User: The target is the CheB-type methylesterase domain of the protein-glutamate methylesterase/protein-glutamine glutaminase from Lawsonia intracellularis. The site is a largely helical patch near the domain's C-terminus, and the binder is a 125-residue nanobody.

Target sequence: ERSRRDIIAIGVSTGGPPAVQKVLSELPETFPACILIAQHMPAAFTKPFAERLNSMCKISVKEAEHGNPIKNGIAYVCPGGRHLRLDLKGALPQISVVSEPSTALYKPSANVLMESVGKSMGGRSVGVIMTGMGSDGVEGMRVLKSKGGFVIAQSEASCVVYGMPKAIVDGGLADEVVDLDNIAERVASALYK

Starting nanobody: EVQLLESGGGEVQPGGSLRLSCAASGFTISHNGVSWYRQAPGKQREWVSTILILGKTYYAESVKGRFTISRDNAKNTLYLQMSSLRAEDTAVYYCAKNKPYVGRPISDESGIDYWGQGTLVTVKP

Predicted complex (target, then binder):
């Protein structure tokens, strides 16, 4: 049985850093997917955040740079003040770190990440929304789901702020609603669905 | 076709040890939750232990500290190492493949897709 999915996109805000740490720290070094993360966080904090995750995880965790390779067992954290995308160049998906849309309420925006992953990877993708205020990510996740992506939302009971996951659930987009402690396991399961 | 074939059962003295094996075919053991259950004569089948995709293990309180679940991904085989066996451990032991698990107790039998036929463990008086 081989994986059907190998790209994971994660959107988070308030309460996000501990949630991201919980999920990533449970993954084995040879995890068969690349992970892209949009955490609402200022530019000064995203590199130290990625470095701390890298020290605590078996997978590699880096702040994303434009042109980084897609590799299994690597997670990329979008720099604050920028957006993280996955775009096709010909038939090949490529990681982009961009300033547009400059008018987005959040940089990084979960919407920008989810939309691009959905358009480029379709059914190869898993979209995950965890704790955070507001509704960033809903419209991007709608695109991702419509292209065959699998959608996981963090449960109300395990969120610091049940805003962003609530918006996903209310939009009818969630394939699974999952307590934080189980998200890593459910993400791993989704790779074979 | 999914199959689960248990082996390693037998008779053992109190305090003894046994290792049960479950050869899986038709699915990849490391890509699924897999469990051991047991059924003593005249009793309902009860959950014993589960290992999940990422390697987390869970045990029924009655066996914690005495039983160890593990798997060999290369051999597509699940194991249950049983030690300090007691009369109440006498049962038919079943290997089971879990359904994708969402929001229910790990011990909930309704979360099982496929069952093996079982192997008998008898702990002598």
């Amino acid at each position: 049985e081989r994986s059907r999915r190998d790209i994971i996109a994660i959107g988070v805000s308030t309460g996000g850093p501990p949630a991201v740490q919980k999920v990533l720290s449970e993954l084995p070094e040879t995890f068969p997917a690349c992970i892209l993360i949009a955490q609402h966080m200022p530019a000064a904090f995203t590199k130290p955040f990625a470095e701390r995750l890298n020290s605590m995880c078996k997978i590699s965790v880096k702040e994303a740079e434009h042109g980084n390779p897609i590799k299994n067992g690597i997670a990329y954290v979008c720099p604050g003040g920028r957006h993280l995308r996955l775009d096709l160049k010909g038939a090949l998906p490529q990681i982009s770190v961009v300033s547009e849309p400059s008018t987005a309420l959040y940089k990084p925006s979960a919407n920008v990440l989810m939309e691009s992953v959905g358009k480029s990877m379709g059914g190869r993708s898993v979209g995950v929304i965890m704790t955070g205020m507001g509704s960033d990510g809903v419209e991007g996740m709608r695109v991702l789901k419509s292209k065959g992506g699998f959608v996981i939302a963090q449960s109300e009971a395990s969120c610091v702020v049940y805003g962003m996951p609530k918006a996903i659930v209310d939009g009818g987009l969630a394939d699974e609603v999952v307590d934080l402690d189980n998200i890593a396991e459910r993400v791993a399961s989704a790779l074979y669905k | 076709e999914v199959q689960l074939l248990e082996s390693g059962g037998g008779e053992v003295q109190p305090g003894g040890s046994l290792r049960l094996s479950c050869a899986a075919s038709g699915f990849t053991i490391s890509h699924n939750g897999v469990s051991w259950y047991r059924q003593a004569p005249g009793k309902q089948r009860e959950w014993v232990s589960t290992i999940l995709i990422l390697g987390k293990t869970y045990y029924a309180e009655s066996v914690k500290g005495r039983f160890t679940i593990s798997r060999d991904n290369a051999k597509n085989t699940l194991y249950l190492q049983m030690s300090s066996l007691r009369a109440e451990d006498t049962a038919v032991y079943y290997c089971a493949k879990n359904k994708p698990y969402v929001g229910r107790p790990i011990s909930d039998e309704s979360g099982i897709d496929y069952w093996g036929q079982g192997t008998l463990v008898t702990v002598k008086p």

How do they meet?

Model: All structures and changes in binding here are computed, and none has been checked by experiment. Numbering runs sequentially along each chain, not by an antibody scheme.

In the nanobody's CDR2 loop, Leu52, Ile53 and Leu54 gather around target Glu185, which hydrogen-bonds to the backbone of the latter two. Ile53 also touches target Ser189, Leu54 lies against target Ala184 and Ala188, and Lys56 forms a salt bridge with target Glu26 while sitting near the like-charged target Lys22. His31 in CDR1 rests on and hydrogen-bonds to target Tyr192, and Val102 in CDR3 meets target Arg186.

User: What does p.Gly103Val in CDR3 do?

Model: The design ranks higher and becomes the running best. Glycine has no stable contact, whereas valine rests against target Asn182 and Arg186. The added side chain plausibly covers helix surface that glycine leaves open.

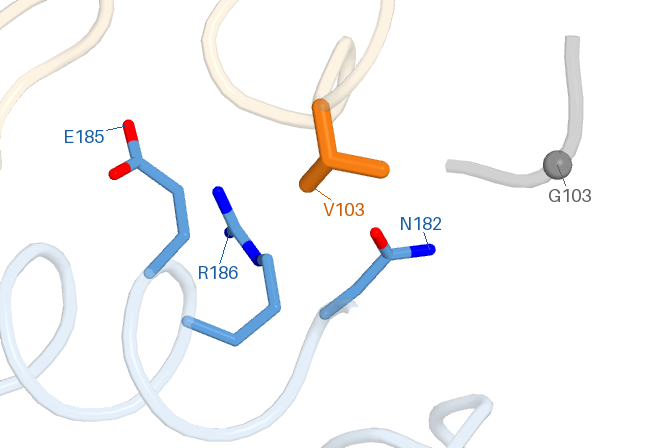
The p.Gly103Val edit, old binder overlaid on the new pose, with the old residue gray, the new orange, and target Asn182, Glu185 and Arg186 blue. Here and below, any dashes link polar atoms that lie close in one sampled model; some don't hold up in repeat predictions, and the text doesn't count them.

User: What about p.Val103Thr, p.Ser107Ile and p.Asp108Ser together in CDR3?

Model: Predicted binding is about the same, so the running best stands. Threonine, shaped much like valine, keeps the packing against target Asn182 and Arg186 and adds a hydrogen bond to Asn182. Binder positions 107 and 108 stay out of contact. Target Arg186 gains packing from binder Tyr101 but loses a hydrogen bond to the backbone of binder Pro100, so gains and losses may cancel.

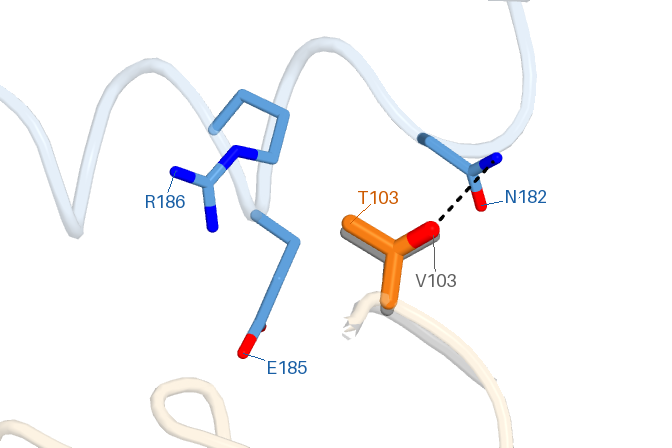
The p.Val103Thr edit beside target Asn182, Glu185 and Arg186.

User: And p.Ile53Lys in CDR2?

Model: It ranks far lower and is dropped. Isoleucine lies against target Glu185 and Ser189, with its backbone bonded to Glu185. With lysine, the nanobody cannot be placed reliably. A positive charge might seem to suit a glutamate, but this spot probably needs branched, nonpolar packing.

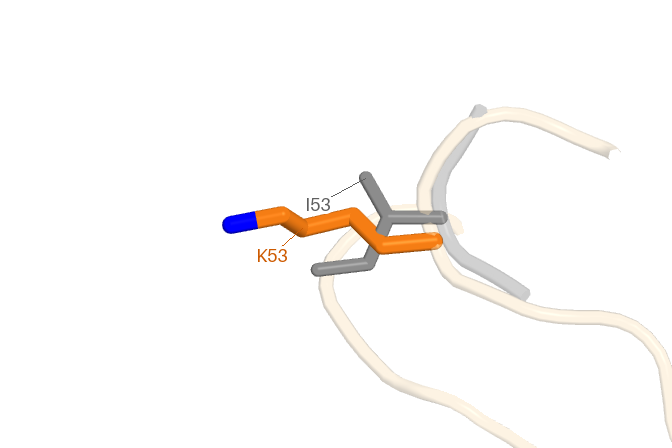
The p.Ile53Lys edit, with the old binder overlaid on the new pose.

User: How do p.His31Ile, p.Ile53Tyr and p.Arg104His fare, one in each CDR?

Model: The design is predicted to bind far worse, and none is kept. Beforehand, His31 touches target Glu1 and Tyr192 and bonds to the Glu1 backbone, Ile53 holds target Glu185, and Arg104 grazes target Asp181 and Asn182. Afterwards there is no trustworthy arrangement to inspect. Tyrosine may be too bulky at position 53, but no single edit can be blamed.

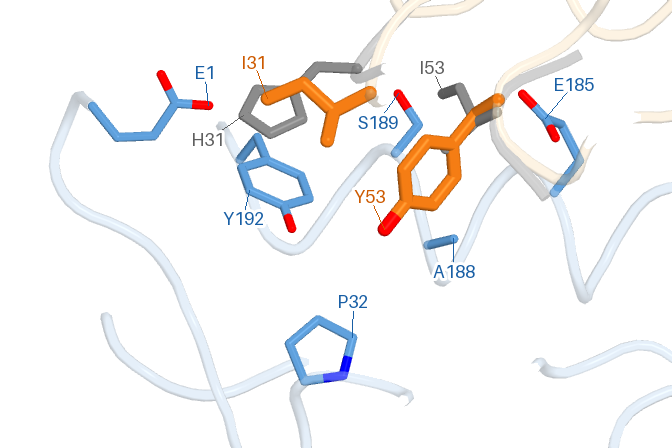
The p.Ile53Tyr and p.His31Ile edits, with target Glu1, Glu185, Ala188, Ser189 and Tyr192.

User: What happens with p.Arg104Asn in CDR3?

Model: It is predicted to be harmless, though no gain, and is not adopted. Arginine only brushes target Asp181 and Asn182, and asparagine brushes Asn182. Contacts appear elsewhere, including binder Ile53 against target Ala188, without shifting the rank. The positive charge at this edge seems dispensable.

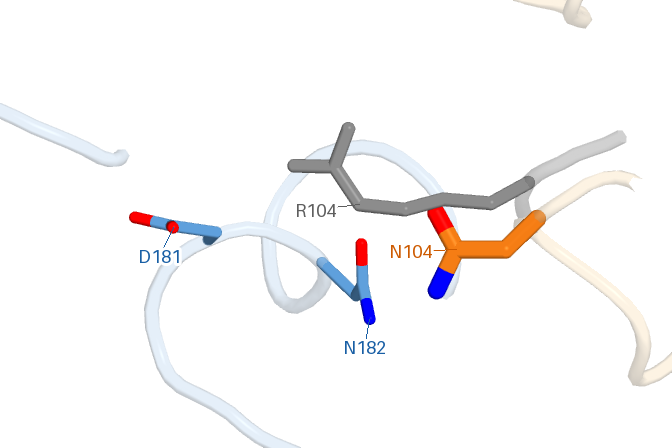
The p.Arg104Asn edit near target Asp181 and Asn182.

User: And p.Leu54Gln in CDR2?

Model: Predicted binding is far weaker, so leucine stays. It nestles among target Phe31, Ala184, Glu185 and Ala188, with its backbone bonded to Glu185, while the glutamine design has no dependable pose. Glutamine is similar in size, which suggests that its polar amide suits this mostly nonpolar patch poorly.

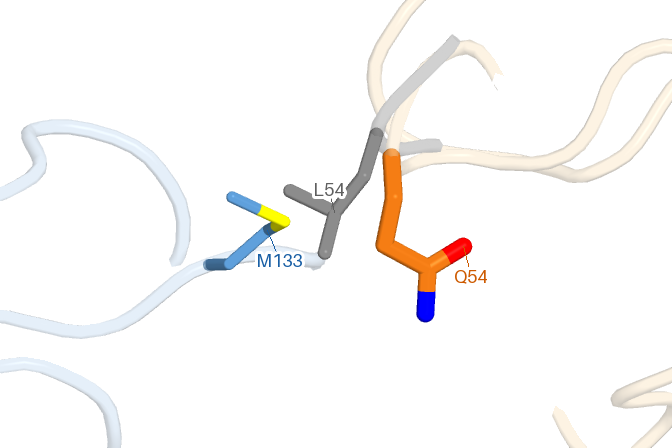
The p.Leu54Gln edit, old binder overlaid on the new pose, with target Met133.

User: What does p.Tyr101Trp do in CDR3?

Model: The design ranks about level and is set aside. Tyrosine leans on target Glu176, whereas tryptophan only skims target Arg186. Binder Ile53 gains contact with target Ala188, and binder Val103 with target Glu185, but the larger ring brings no apparent net benefit.

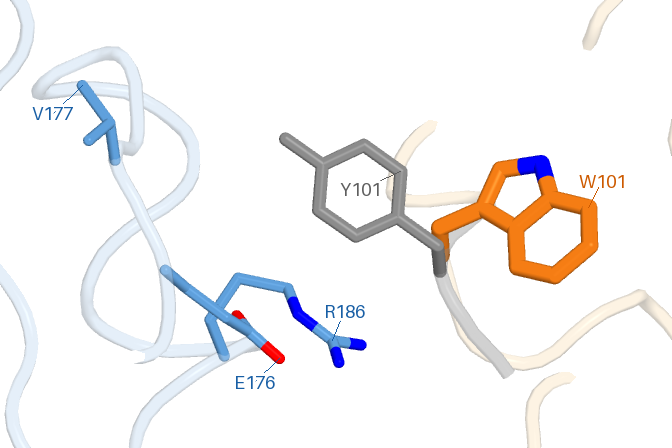
The p.Tyr101Trp edit with target Glu176, Val177 and Arg186.

User: And p.Tyr101Ser at the same position?

Model: This ranks slightly higher and joins Val103 in the running best. Serine also gives up target Glu176 and only skims target Arg186. An aromatic ring seems unnecessary here, although the contacts do not explain the small gain.

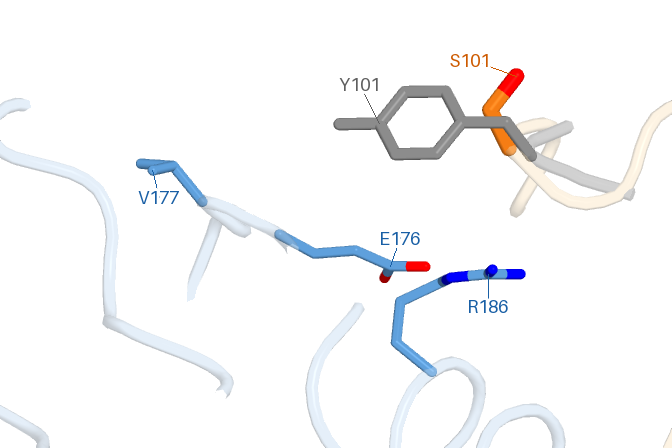
The p.Tyr101Ser edit with target Glu176, Val177 and Arg186.

User: What about p.Ser30Gly in CDR1, with p.Asp108Ser and p.Gly111Asn in CDR3?

Model: Together they are predicted to be slightly harmful and are dropped. None of these positions holds a steady contact before or after. Yet binder Val103 loses its packing against target Asn182 and Arg186, while the backbone of binder Pro100 gains hydrogen bonds to target Ser189 and Lys193. CDR3 may be shifting, with the new bonds failing to repay the lost packing.

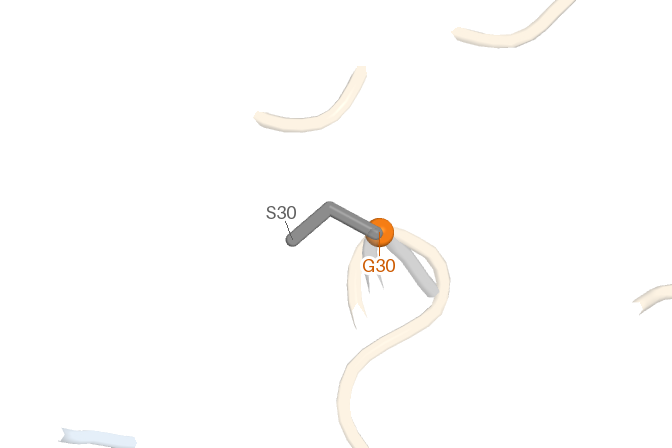
The p.Ser30Gly edit, with no target residue near enough to draw.

User: How does p.Leu54Gly in CDR2 fare?

Model: It ranks far worse and is discarded. Leucine covers target Ala184, Glu185 and Ala188, and with glycine no convincing complex emerges. Glycine removes the side chain and loosens the backbone that bonds to Glu185. Taken with the glutamine result, this points to a need for nonpolar bulk.

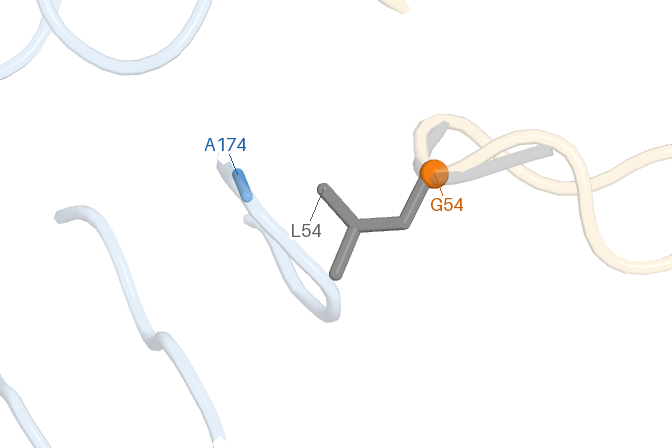
The p.Leu54Gly edit, old binder overlaid on the new pose, with target Ala174.

User: And p.Ile29Leu in CDR1?

Model: Predicted binding is essentially unchanged, and Ile29 stays. Neither isomer makes lasting contact with the target. Binder Leu54 picks up target Pro28 and Phe31, but this conservative swap seems to matter little.

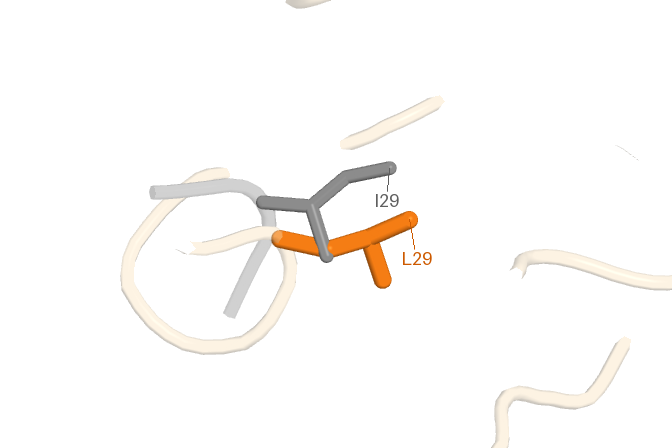
The p.Ile29Leu edit, with no target residue within drawing range.

User: What do p.Ser101Tyr, p.Val102Thr and p.Val103Pro do together in CDR3?

Model: The design ranks about the same and is not carried forward. The restored tyrosine lies against target Glu176 and Arg186, where serine only grazes Arg186. Binder position 102 has no steady contact either way, and proline loses valine's hold on target Asn182 and Arg186. Packing gained at one point in the loop may offset packing lost at another.

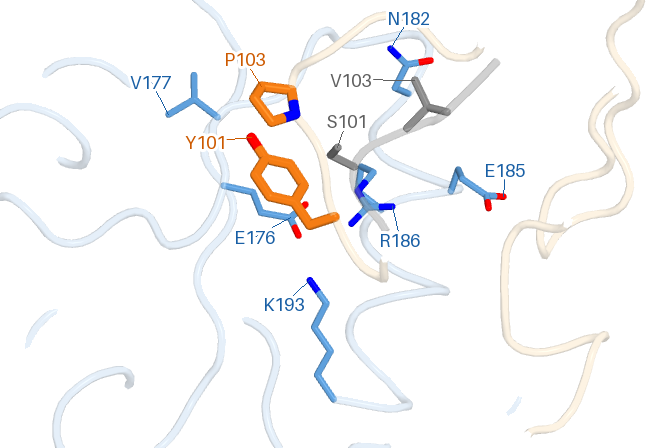
The p.Ser101Tyr and p.Val103Pro edits, with target Glu176, Asn182, Glu185 and Arg186.

User: What about p.Gly111Asn alone?

Model: It is predicted to bind worse, so glycine stays. Neither residue engages the target, but binder Val103 again leaves target Asn182 and Arg186, and binder Ile53 loses its packing against target Glu185. A new hydrogen bond from binder Arg104 to target Asn182 apparently does not compensate. Glycine may permit a loop shape that presents position 103 to the helix.

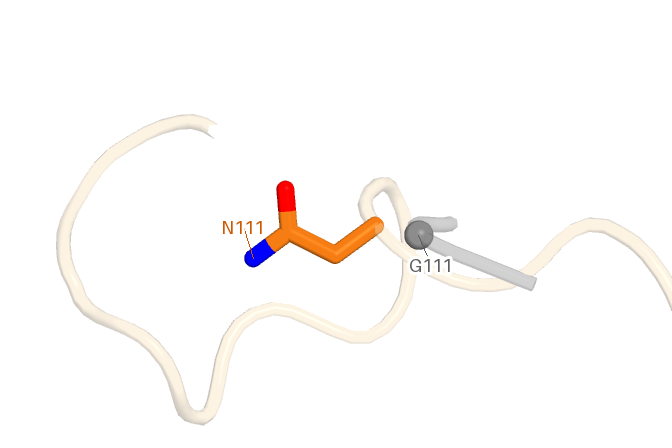
The p.Gly111Asn edit, with no target residue close enough to show.

User: And p.Val103Thr, p.Ile106Gly and p.Asp113Glu, all in CDR3?

Model: Predicted binding is stronger, and all three enter the running best. Threonine keeps valine's contact with target Arg186 but not with Asn182, and binder positions 106 and 113 have no stable contact before or after. The contacts do not explain the gain, and no edit can be credited alone. The earlier combination containing Thr103 makes no difference to the rank.

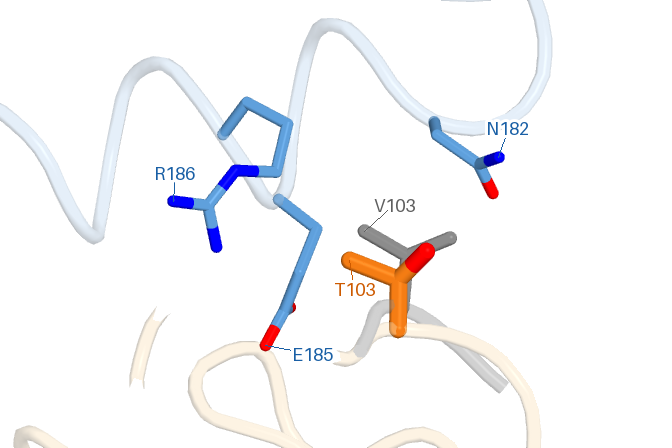
The p.Val103Thr edit with target Asn182, Glu185 and Arg186.

User: What does p.Pro100Glu do in CDR3?

Model: The design ranks lower, and proline is retained. Glutamate keeps the backbone hydrogen bond to target Arg186 and adds packing and a salt bridge with target Lys193, but binder His31 loses its hydrogen bond to target Tyr192. Exposed salt bridges often yield little, perhaps too little here to cover that loss and the loss of proline's rigidity.

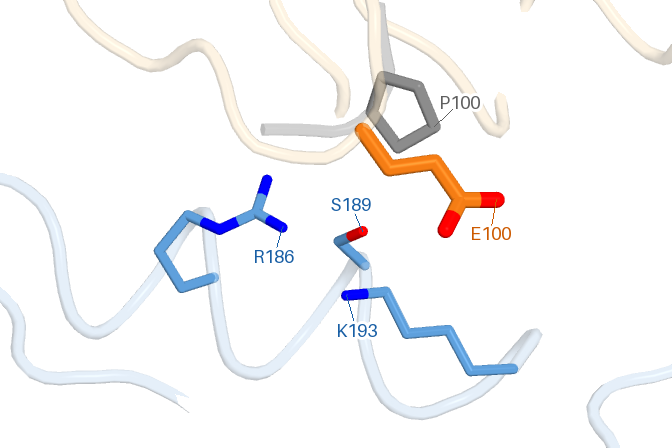
The p.Pro100Glu edit with target Arg186, Ser189 and Lys193.

User: How about p.Leu52Arg in CDR2?

Model: It is predicted to be very harmful and is not kept. Leucine simply rests against target Glu185, while arginine adds a salt bridge to it and a hydrogen bond to target Asn182. However, the backbone of binder Leu54 loses its bond to Glu185, binder His31 its bond to target Tyr192, and binder Thr103 its contact with target Arg186. Fitting the long side chain seems to disturb the wider interface.

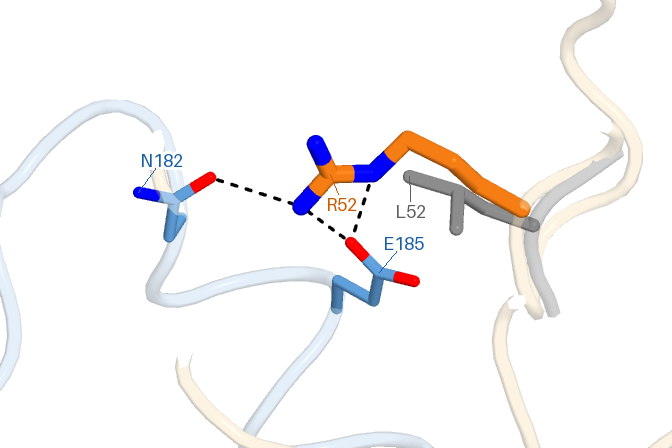
The p.Leu52Arg edit beside target Asn182 and Glu185.

User: And p.His31Lys in CDR1?

Model: This ranks far lower, so histidine stays. Both residues touch target Glu1 and Tyr192, but lysine hydrogen-bonds to the Glu1 backbone instead of Tyr192. Binder Leu54 also gains target Leu27, Pro28 and Phe31, hinting at a shifted fit. Histidine's compact polar ring probably suits the tyrosine better than a flexible charged chain does.

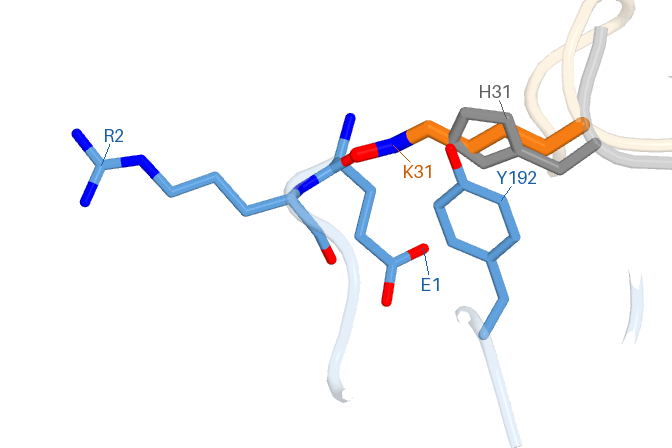
The p.His31Lys edit with target Glu1, Arg2 and Tyr192.

User: What happens with p.Leu52His in CDR2?

Model: Predicted binding is much weaker, and leucine remains. Histidine still touches target Glu185, but binder Ile53 and Leu54 lose their backbone bonds to it, and Ile53 its packing there too. New contacts, including a hydrogen bond from binder Tyr58 to Glu185, do not rescue the design. As with arginine, a polar replacement seems to unseat the glutamate from the CDR2 backbone.

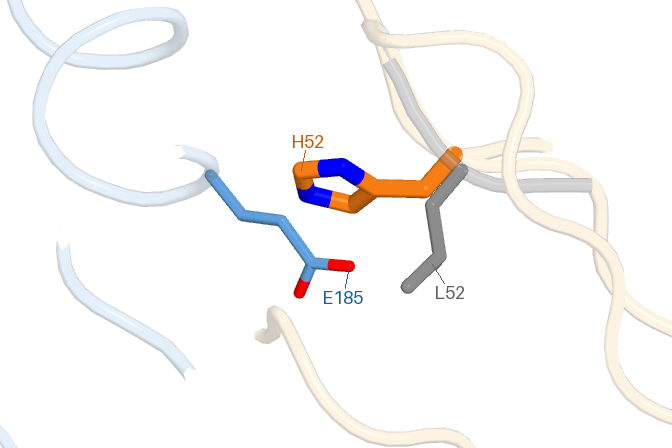
The p.Leu52His edit beside target Glu185.

User: Which design ranks best overall?

Model: It carries p.Tyr101Ser, p.Gly103Thr, p.Ile106Gly and p.Asp113Glu relative to the start, and ranks far better than that design. Its predicted interface is moderately confident.

Final sequence: EVQLLESGGGEVQPGGSLRLSCAASGFTISHNGVSWYRQAPGKQREWVSTILILGKTYYAESVKGRFTISRDNAKNTLYLQMSSLRAEDTAVYYCAKNKPSVTRPGSDESGIEYWGQGTLVTVKP

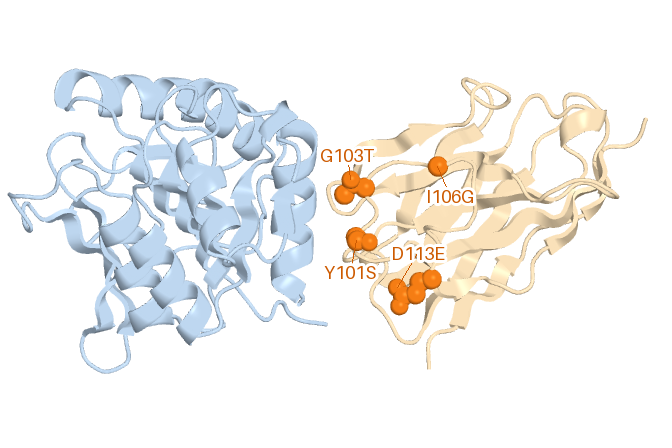
The whole final complex, target pale blue and binder pale orange, with side chains that differ from the start as orange spheres.

User: What does this target want from a binder?

Model: The predictions favor a nonpolar CDR2, with Leu52, Ile53 and Leu54 covering the target helix from Ala184 to Ser189 and offering backbone hydrogen bonds to Glu185. They also favor histidine at binder position 31, against target Tyr192 and Glu1, with Glu1 further bonded to binder Thr28 in the final model. In CDR3, they favor Pro100 with its backbone bonded to target Arg186, a small branched residue such as valine or threonine at 103 against the same arginine, and glycine at 111, probably for loop shape. Binder positions 29, 101 and 104 look more tolerant.

They disfavor the charged or polar replacements tried at binder positions 52 to 54, glycine at 54 and lysine at 31. They also argue against adding a salt bridge at the expense of existing hydrogen bonds and packing.